The target is a glutamate-ammonia-ligase adenylyltransferase from Pseudomonadota, possibly just one domain of it. The site spans helical, loop and strand surfaces, and a 94-residue minibinder meets it with helices 1 and 3. All structures and effects here come from a structure prediction model, and real binding may differ.

Target sequence: MPMPMPKLPKLAYWQWIVLVVILSLAADWILNRPDPRAREINAAIQAKASDRLNNYPYRFRAVRVNGDTAVLTTPRNVQVPAFRFIGVIHPEINVKNPNDPAFIAAETELGLVQSEVAAIAAAQPGIKLIQWELDKSWLASHGIEVQ

Starting binder, the initial running best: DDDDDDDDDLDAIEKRYQIERDIYNFVKNRLAPRRAYMTLAQLDEYFRDIKREIKRVFREIGDENLYGLYLFIMPDVDDIEDEVRQEIEERERQ

Predicted structure:
Amino acid sequence: MPMPMPKLPKLAYWQWIVLVVILSLAADWILNRPDPRAREINAAIQAKASDRLNNYPYRFRAVRVNGDTAVLTTPRNVQVPAFRFIGVIHPEINVKNPNDPAFIAAETELGLVQSEVAAIAAAQPGIKLIQWELDKSWLASHGIEVQ
Amino acid sequence: DDDDDDDDDLDAIEKRYQIERDIYNFVKNRLAPRRAYMTLAQLDEYFRDIKREIKRVFREIGDENLYGLYLFIMPDVDDIEDEVRQEIEERERQ
């Protein structure tokens, strides 16, 4: 006998709990999904990056687009100077000595990599400006406290 | 008092990065009296000109060891520009 209205399947209590967890994780993933414009910028970075950028031990990336501004991550800013980050990724370098050629080279490499990422992002359609967002989670996970 | 030469190295690295902070504050403070009345066209002109001037100063110094600091200053200036641009756009929405 066909029923005039379909019934919901009966699930054990633990199956309903698992379903709720899966739906919650899916909803969290959907709400936290990267901006589609940011994905396009990140694809451009991946496609156009030099070997220097590709091999750099920090992944610069777009996290969102606000109008015509691309928001990119950075491991340094005015409050968290680059020598702190360099000391983490190059523990063999004495970052206290700004005349050390290894330190100077590490500074320049970071600057060139960040400049390259900015140039790729700024070349994308509809992008006029770059905003830099300090990568606080990366810094915290590597022992650098950020205010 | 004379037992720690490492303090001189720390002071030197902090002094180096004070240059970056000083330039950042200079760019920001030059804007302060004009932000309330600035148009987007004036914003574009100011930041084009200040970036050119910073580049000129670093080129005239000619110290290759400062190149990384120059490269760091450009994103610092971008952040100031974005902040002021958002203020102007918000003001023009009213």

Edits always refer to the binder, and each variant is built on the running best.

Once D9N/E14Y/F72E is made, the predicted interaction is badly undermined. Originally, binder Asp9 touches target Lys96, Glu14 grazes target Phe83, and Phe72 nestles among target Arg76, Ala82, Glu107, Leu110 and Gly111. The variant cannot be placed reliably. A carboxylate in that partly greasy pocket, beside Glu107, is a plausible culprit, though the edits are not separated.

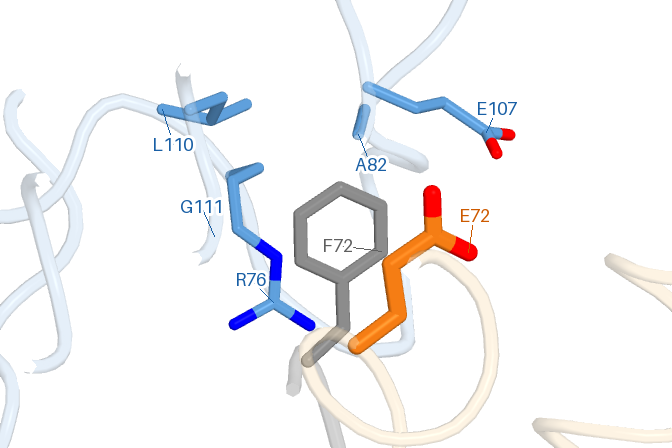
F72E overlaid on the earlier pose near target Arg76, Glu107 and Leu110, with the old side chain gray, the new one orange and target residues blue. Only one of the repeated predictions is pictured each time, with dashes for its possible hydrogen bonds; the text follows the consensus of the predictions, so the two can differ.

A12L classifies as neutral for predicted affinity. Leucine rests against target Pro98 just as alanine does, while binder Asp9 loses touch with target Lys96. The extra bulk finds no new partner, so Ala12 stays.

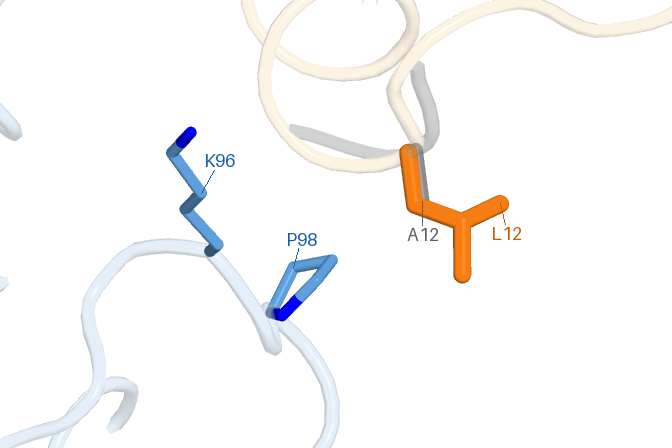
A12L beside target Lys96 and Pro98.

D79Q against the running best is a predicted tie. Binder Asp79 lies against target Trp132 and hydrogen-bonds to its backbone, whereas glutamine only brushes it. Nearby contacts with target Gln114, Leu129 and Thr69 also go, while binder Ile13 gains target Val95. That backbone bond looks dispensable, but the edit is not kept.

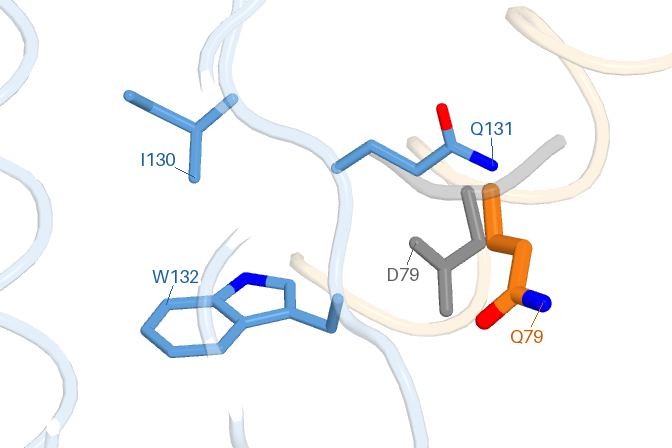
D79Q near target Ile130, Gln131 and Trp132.

With A12E/I13E/N65M, the modelled interaction is greatly weakened. In the running best, Ala12 touches target Pro98, Ile13 sits among target Phe83, Pro98 and Phe103, and Asn65 meets target Ile104. The variant has no trustworthy docked position. Putting charges against a hydrophobic patch probably hurts, although no single edit can be blamed.

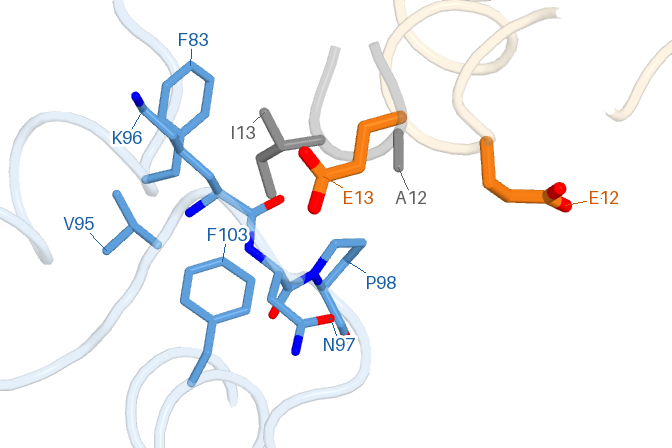
I13E and A12E overlaid on the earlier pose near target Phe83, Pro98 and Phe103.

D76S falls in the strongly affinity-reducing class, by prediction. Binder Asp76 forms a salt bridge with target Arg76 and touches target Val78, and the short, neutral serine hardly reaches either. Val78 also trades binder Arg21 for Glu20. Since this is a lone edit, the lost charge pair is the likely cause.

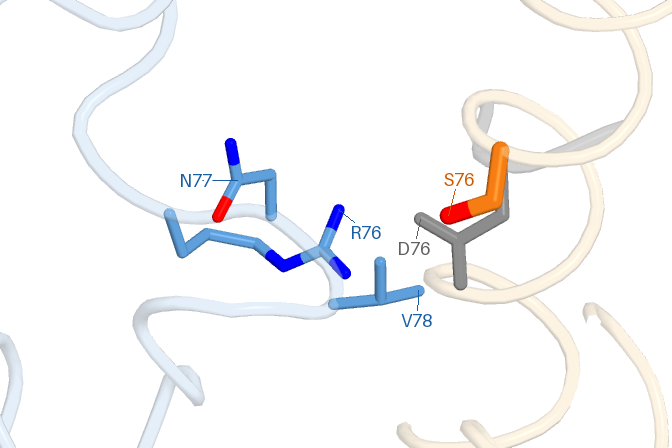
D76S facing target Arg76, Asn77 and Val78.

For R16L, the predicted advantage goes to the running best by a wide margin. Binder Arg16 makes a salt bridge with target Glu107, while leucine only skims Glu107 and Pro98. The position seems to need arginine's reach and positive charge.

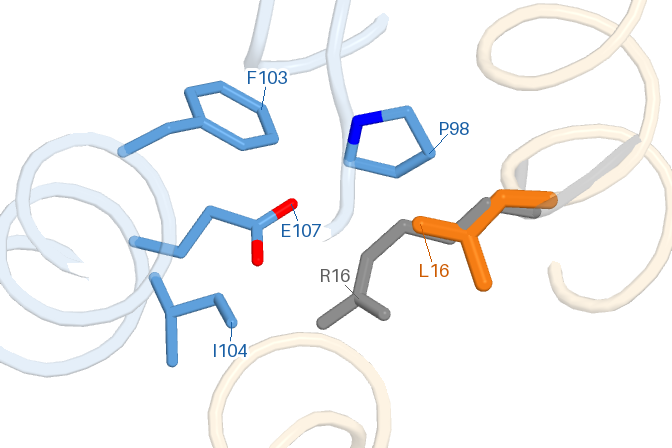
R16L near target Pro98, Phe103 and Glu107.

Once F72L/D82N/Q86L is made, the interaction is predicted to strengthen, and this becomes the running best. Binder Leu72 keeps target Arg76, Leu110 and Gly111, gives up Ala82 and Glu107, and adds a backbone hydrogen bond to Arg76. Binder Asn82 retains aspartate's hydrogen bond to target Thr69 and adds one to Gln131, but leaves Leu129. At binder position 86, glutamine grazes Gln131 and leucine has no consistent partner. Leucine may fit the pocket at 72 more comfortably, but the credit belongs to the set.

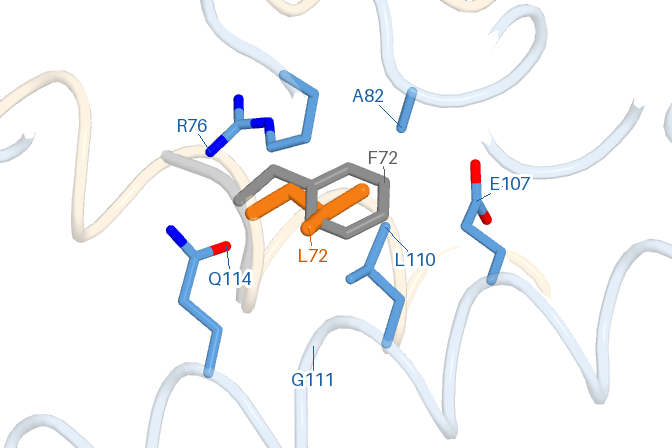
F72L among target Arg76, Ala82, Glu107, Leu110 and Gly111.

P75L classifies as affinity-enhancing in the model and is carried forward. Leucine contacts the same target residues as proline, Gln114 and Trp132, but the surroundings adjust. Binder Leu69 gains a backbone hydrogen bond to target Glu107, Glu20 reaches target Val78, and Asn82 swaps its bond to target Thr69 for one to the Ile130 backbone. Binder Leu72 loses Gly111 and its bond to Arg76. Proline lacks the amide hydrogen a helix uses, so replacing it may let helix 3 seat better.

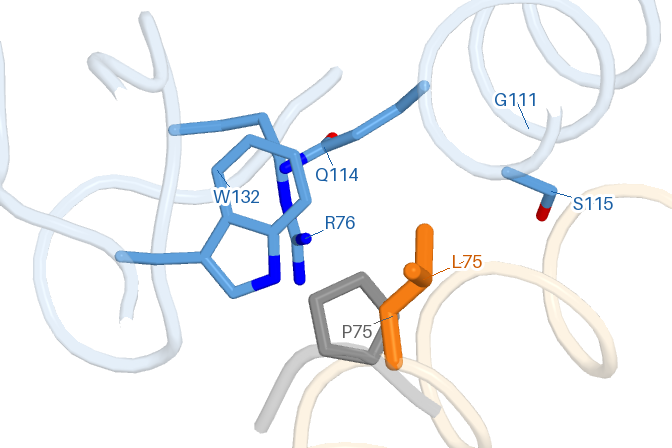
P75L beside target Gln114 and Trp132.

L71V versus the running best comes out even in predicted binding. Binder Leu71 covers target Gly111 and Leu112, while the shorter valine reaches only Gly111. The pose shifts and binder Leu75 loses target Trp132, so the contacts do not explain the tie. Leu71 stays.

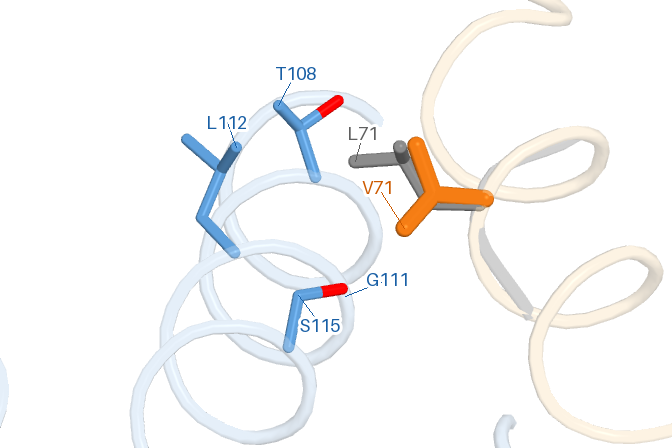
L71V near target Gly111 and Leu112.

After N65Y, the computed interaction is preserved. Tyrosine keeps asparagine's contact with target Ile104 and extends to Asn99. There is room for a ring but no evident reward, so Asn65 remains.

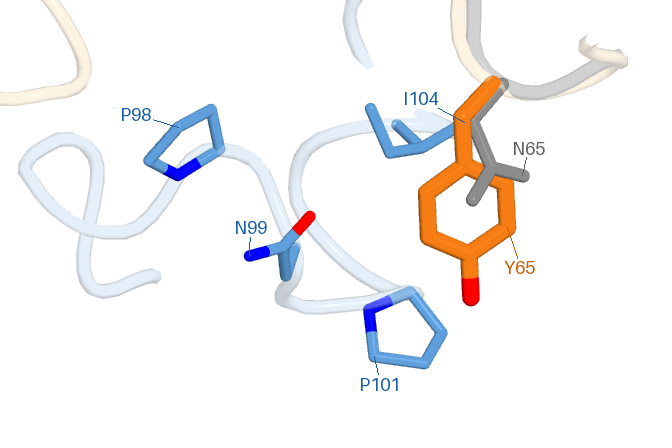
N65Y near target Asn99 and Ile104.

E20Q is classed as affinity-neutral by prediction and is not kept. Binder Glu20 pairs with target Arg76 and touches Val78, whereas glutamine only brushes these and Asn77. This salt bridge seems more expendable than the one from binder Asp76, which may satisfy the arginine well enough alone.

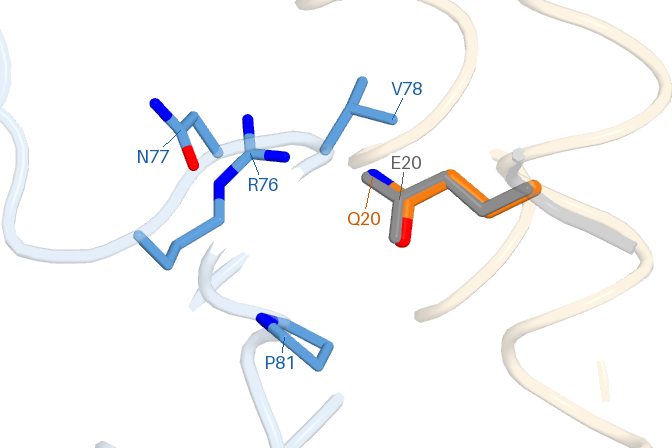
E20Q facing target Arg76, Asn77 and Val78.

E20R/L71M/R85L loses to the running best in predicted binding. Binder Arg20 hydrogen-bonds to the backbone of target Asn77 and Val78, but replaces a salt bridge with a positive charge beside target Arg76. Met71 adds target Thr108 to leucine's contacts, and Leu85 touches target Leu129 as arginine does. Elsewhere helix 1 gains some packing, while helix 3 loses its Tyr67, Leu69 and Leu75 links to target Thr108, Glu107 and Trp132, respectively. Because a neutral residue at 20 is tolerated, repulsion is a reasonable suspect, though the other edits may contribute.

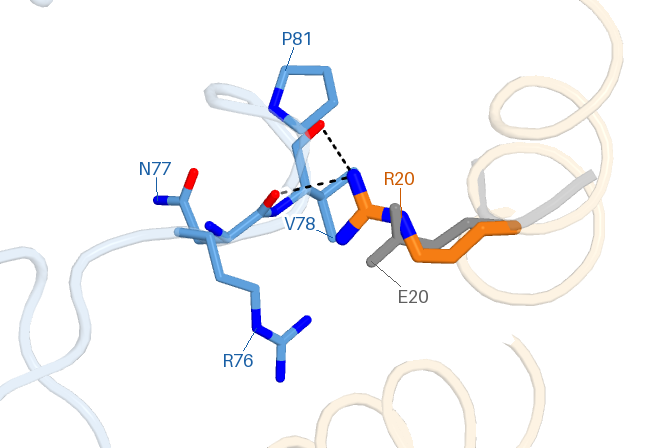
E20R near target Arg76, Asn77 and Val78.

Once I13A/L75F/R85Y is made, the interaction is expected to weaken. Binder Ala13 keeps only target Lys96, abandoning isoleucine's contacts with Phe83, Pro98 and Phe103. Phe75 adds target Gly111 and Ser115, and Tyr85 stays against target Leu129. Binder Tyr67 and Leu86 lose target Thr108 and Gln131, respectively. Uncovering the hydrophobic patch could explain the drop, but so could crowding by the new rings.

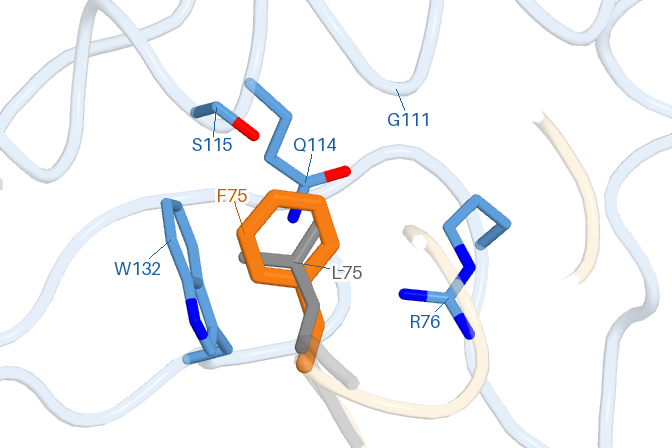
L75F among target Gly111, Gln114, Ser115 and Trp132.

D9N rates as neutral for modelled affinity and is left out. Asparagine keeps aspartate's contact with target Lys96 and adds Asn97. The charge seems unimportant, which points suspicion in D9N/E14Y/F72E toward the other two edits, although the background has since changed.

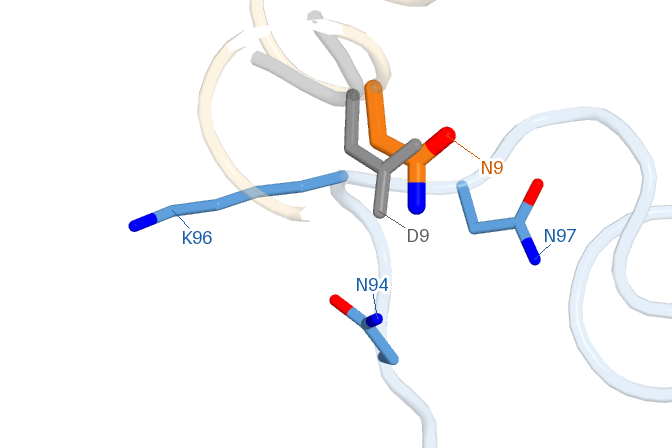
D9N beside target Lys96 and Asn97.

N82D against the running best is a predicted draw. At this binder position, both residues touch target Leu129 and hydrogen-bond to the Ile130 backbone. Asn82 stays, but this reversal suggests that the gain from F72L/D82N/Q86L owes little to it.

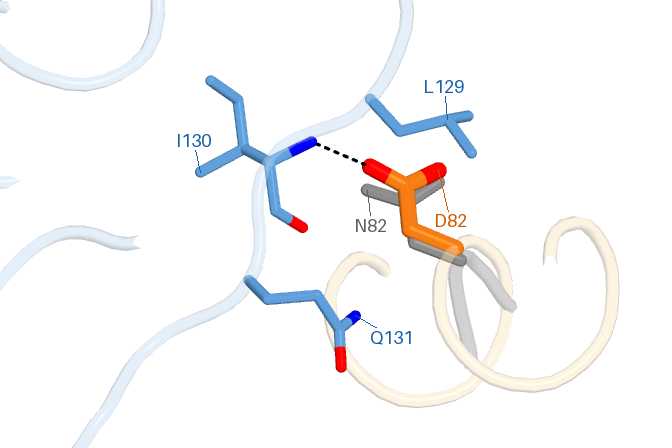
N82D along target Leu129, Ile130 and Gln131.

With L10I, the predicted interaction holds about level. Binder Leu10 only grazes target Lys96 and isoleucine makes no lasting contact, so the swap probably lies too far out to matter. Leu10 is retained.

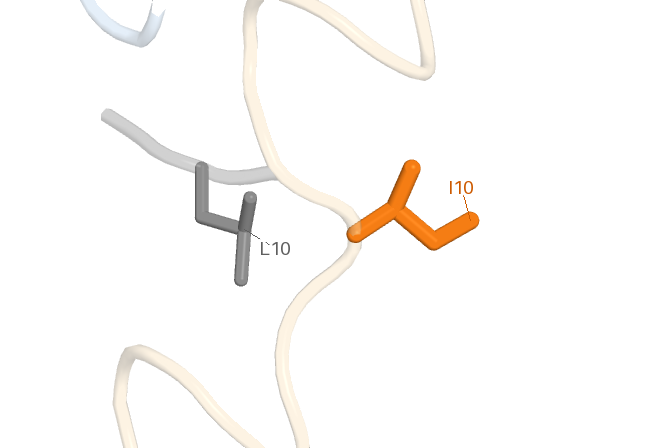
L10I, with the old binder overlaid on the new pose and no target residue close enough to draw.

The best design overall carries F72L/P75L/D82N/Q86L. Its modelled interface is confident, and it is predicted to bind far better than the start.

Final binder: DDDDDDDDDLDAIEKRYQIERDIYNFVKNRLAPRRAYMTLAQLDEYFRDIKREIKRVFREIGDENLYGLYLLIMLDVDDIENEVRLEIEERERQ

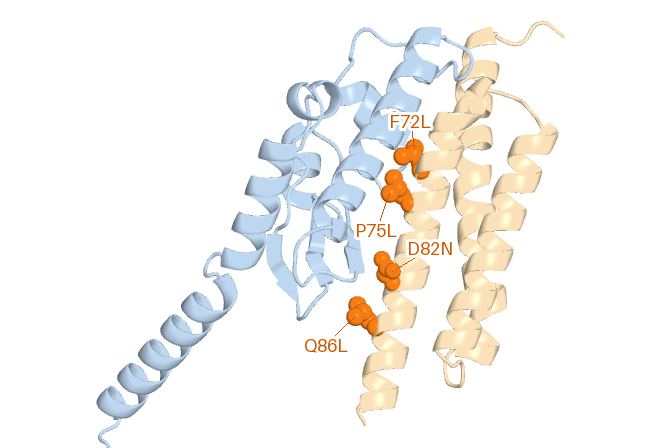
The final complex, with the target pale blue, the binder pale orange and side chains that differ from the start as orange spheres.

The predictions favor a binder with an arginine at 16 for target Glu107 and an aspartate at 76 for target Arg76, since removing either alone is very costly. They also favor leucine over proline at binder position 75, against target Gln114 and Trp132. On evidence from combined edits only, they prefer hydrophobic side chains at binder 13, for target Phe83, Pro98 and Phe103, and at binder 72, beside target Arg76 and Leu110. Binder Tyr17 also contacts target Phe83 and hydrogen-bonds to Glu107, but is never varied.

Binder positions 9, 10, 12, 65, 71, 79 and 82 each accept a single substitution with little predicted effect, and 20 can be neutral. The things to avoid, more tentatively, are acids at 13 or 72, a tiny side chain at 13, and a positive charge at 20 facing target Arg76.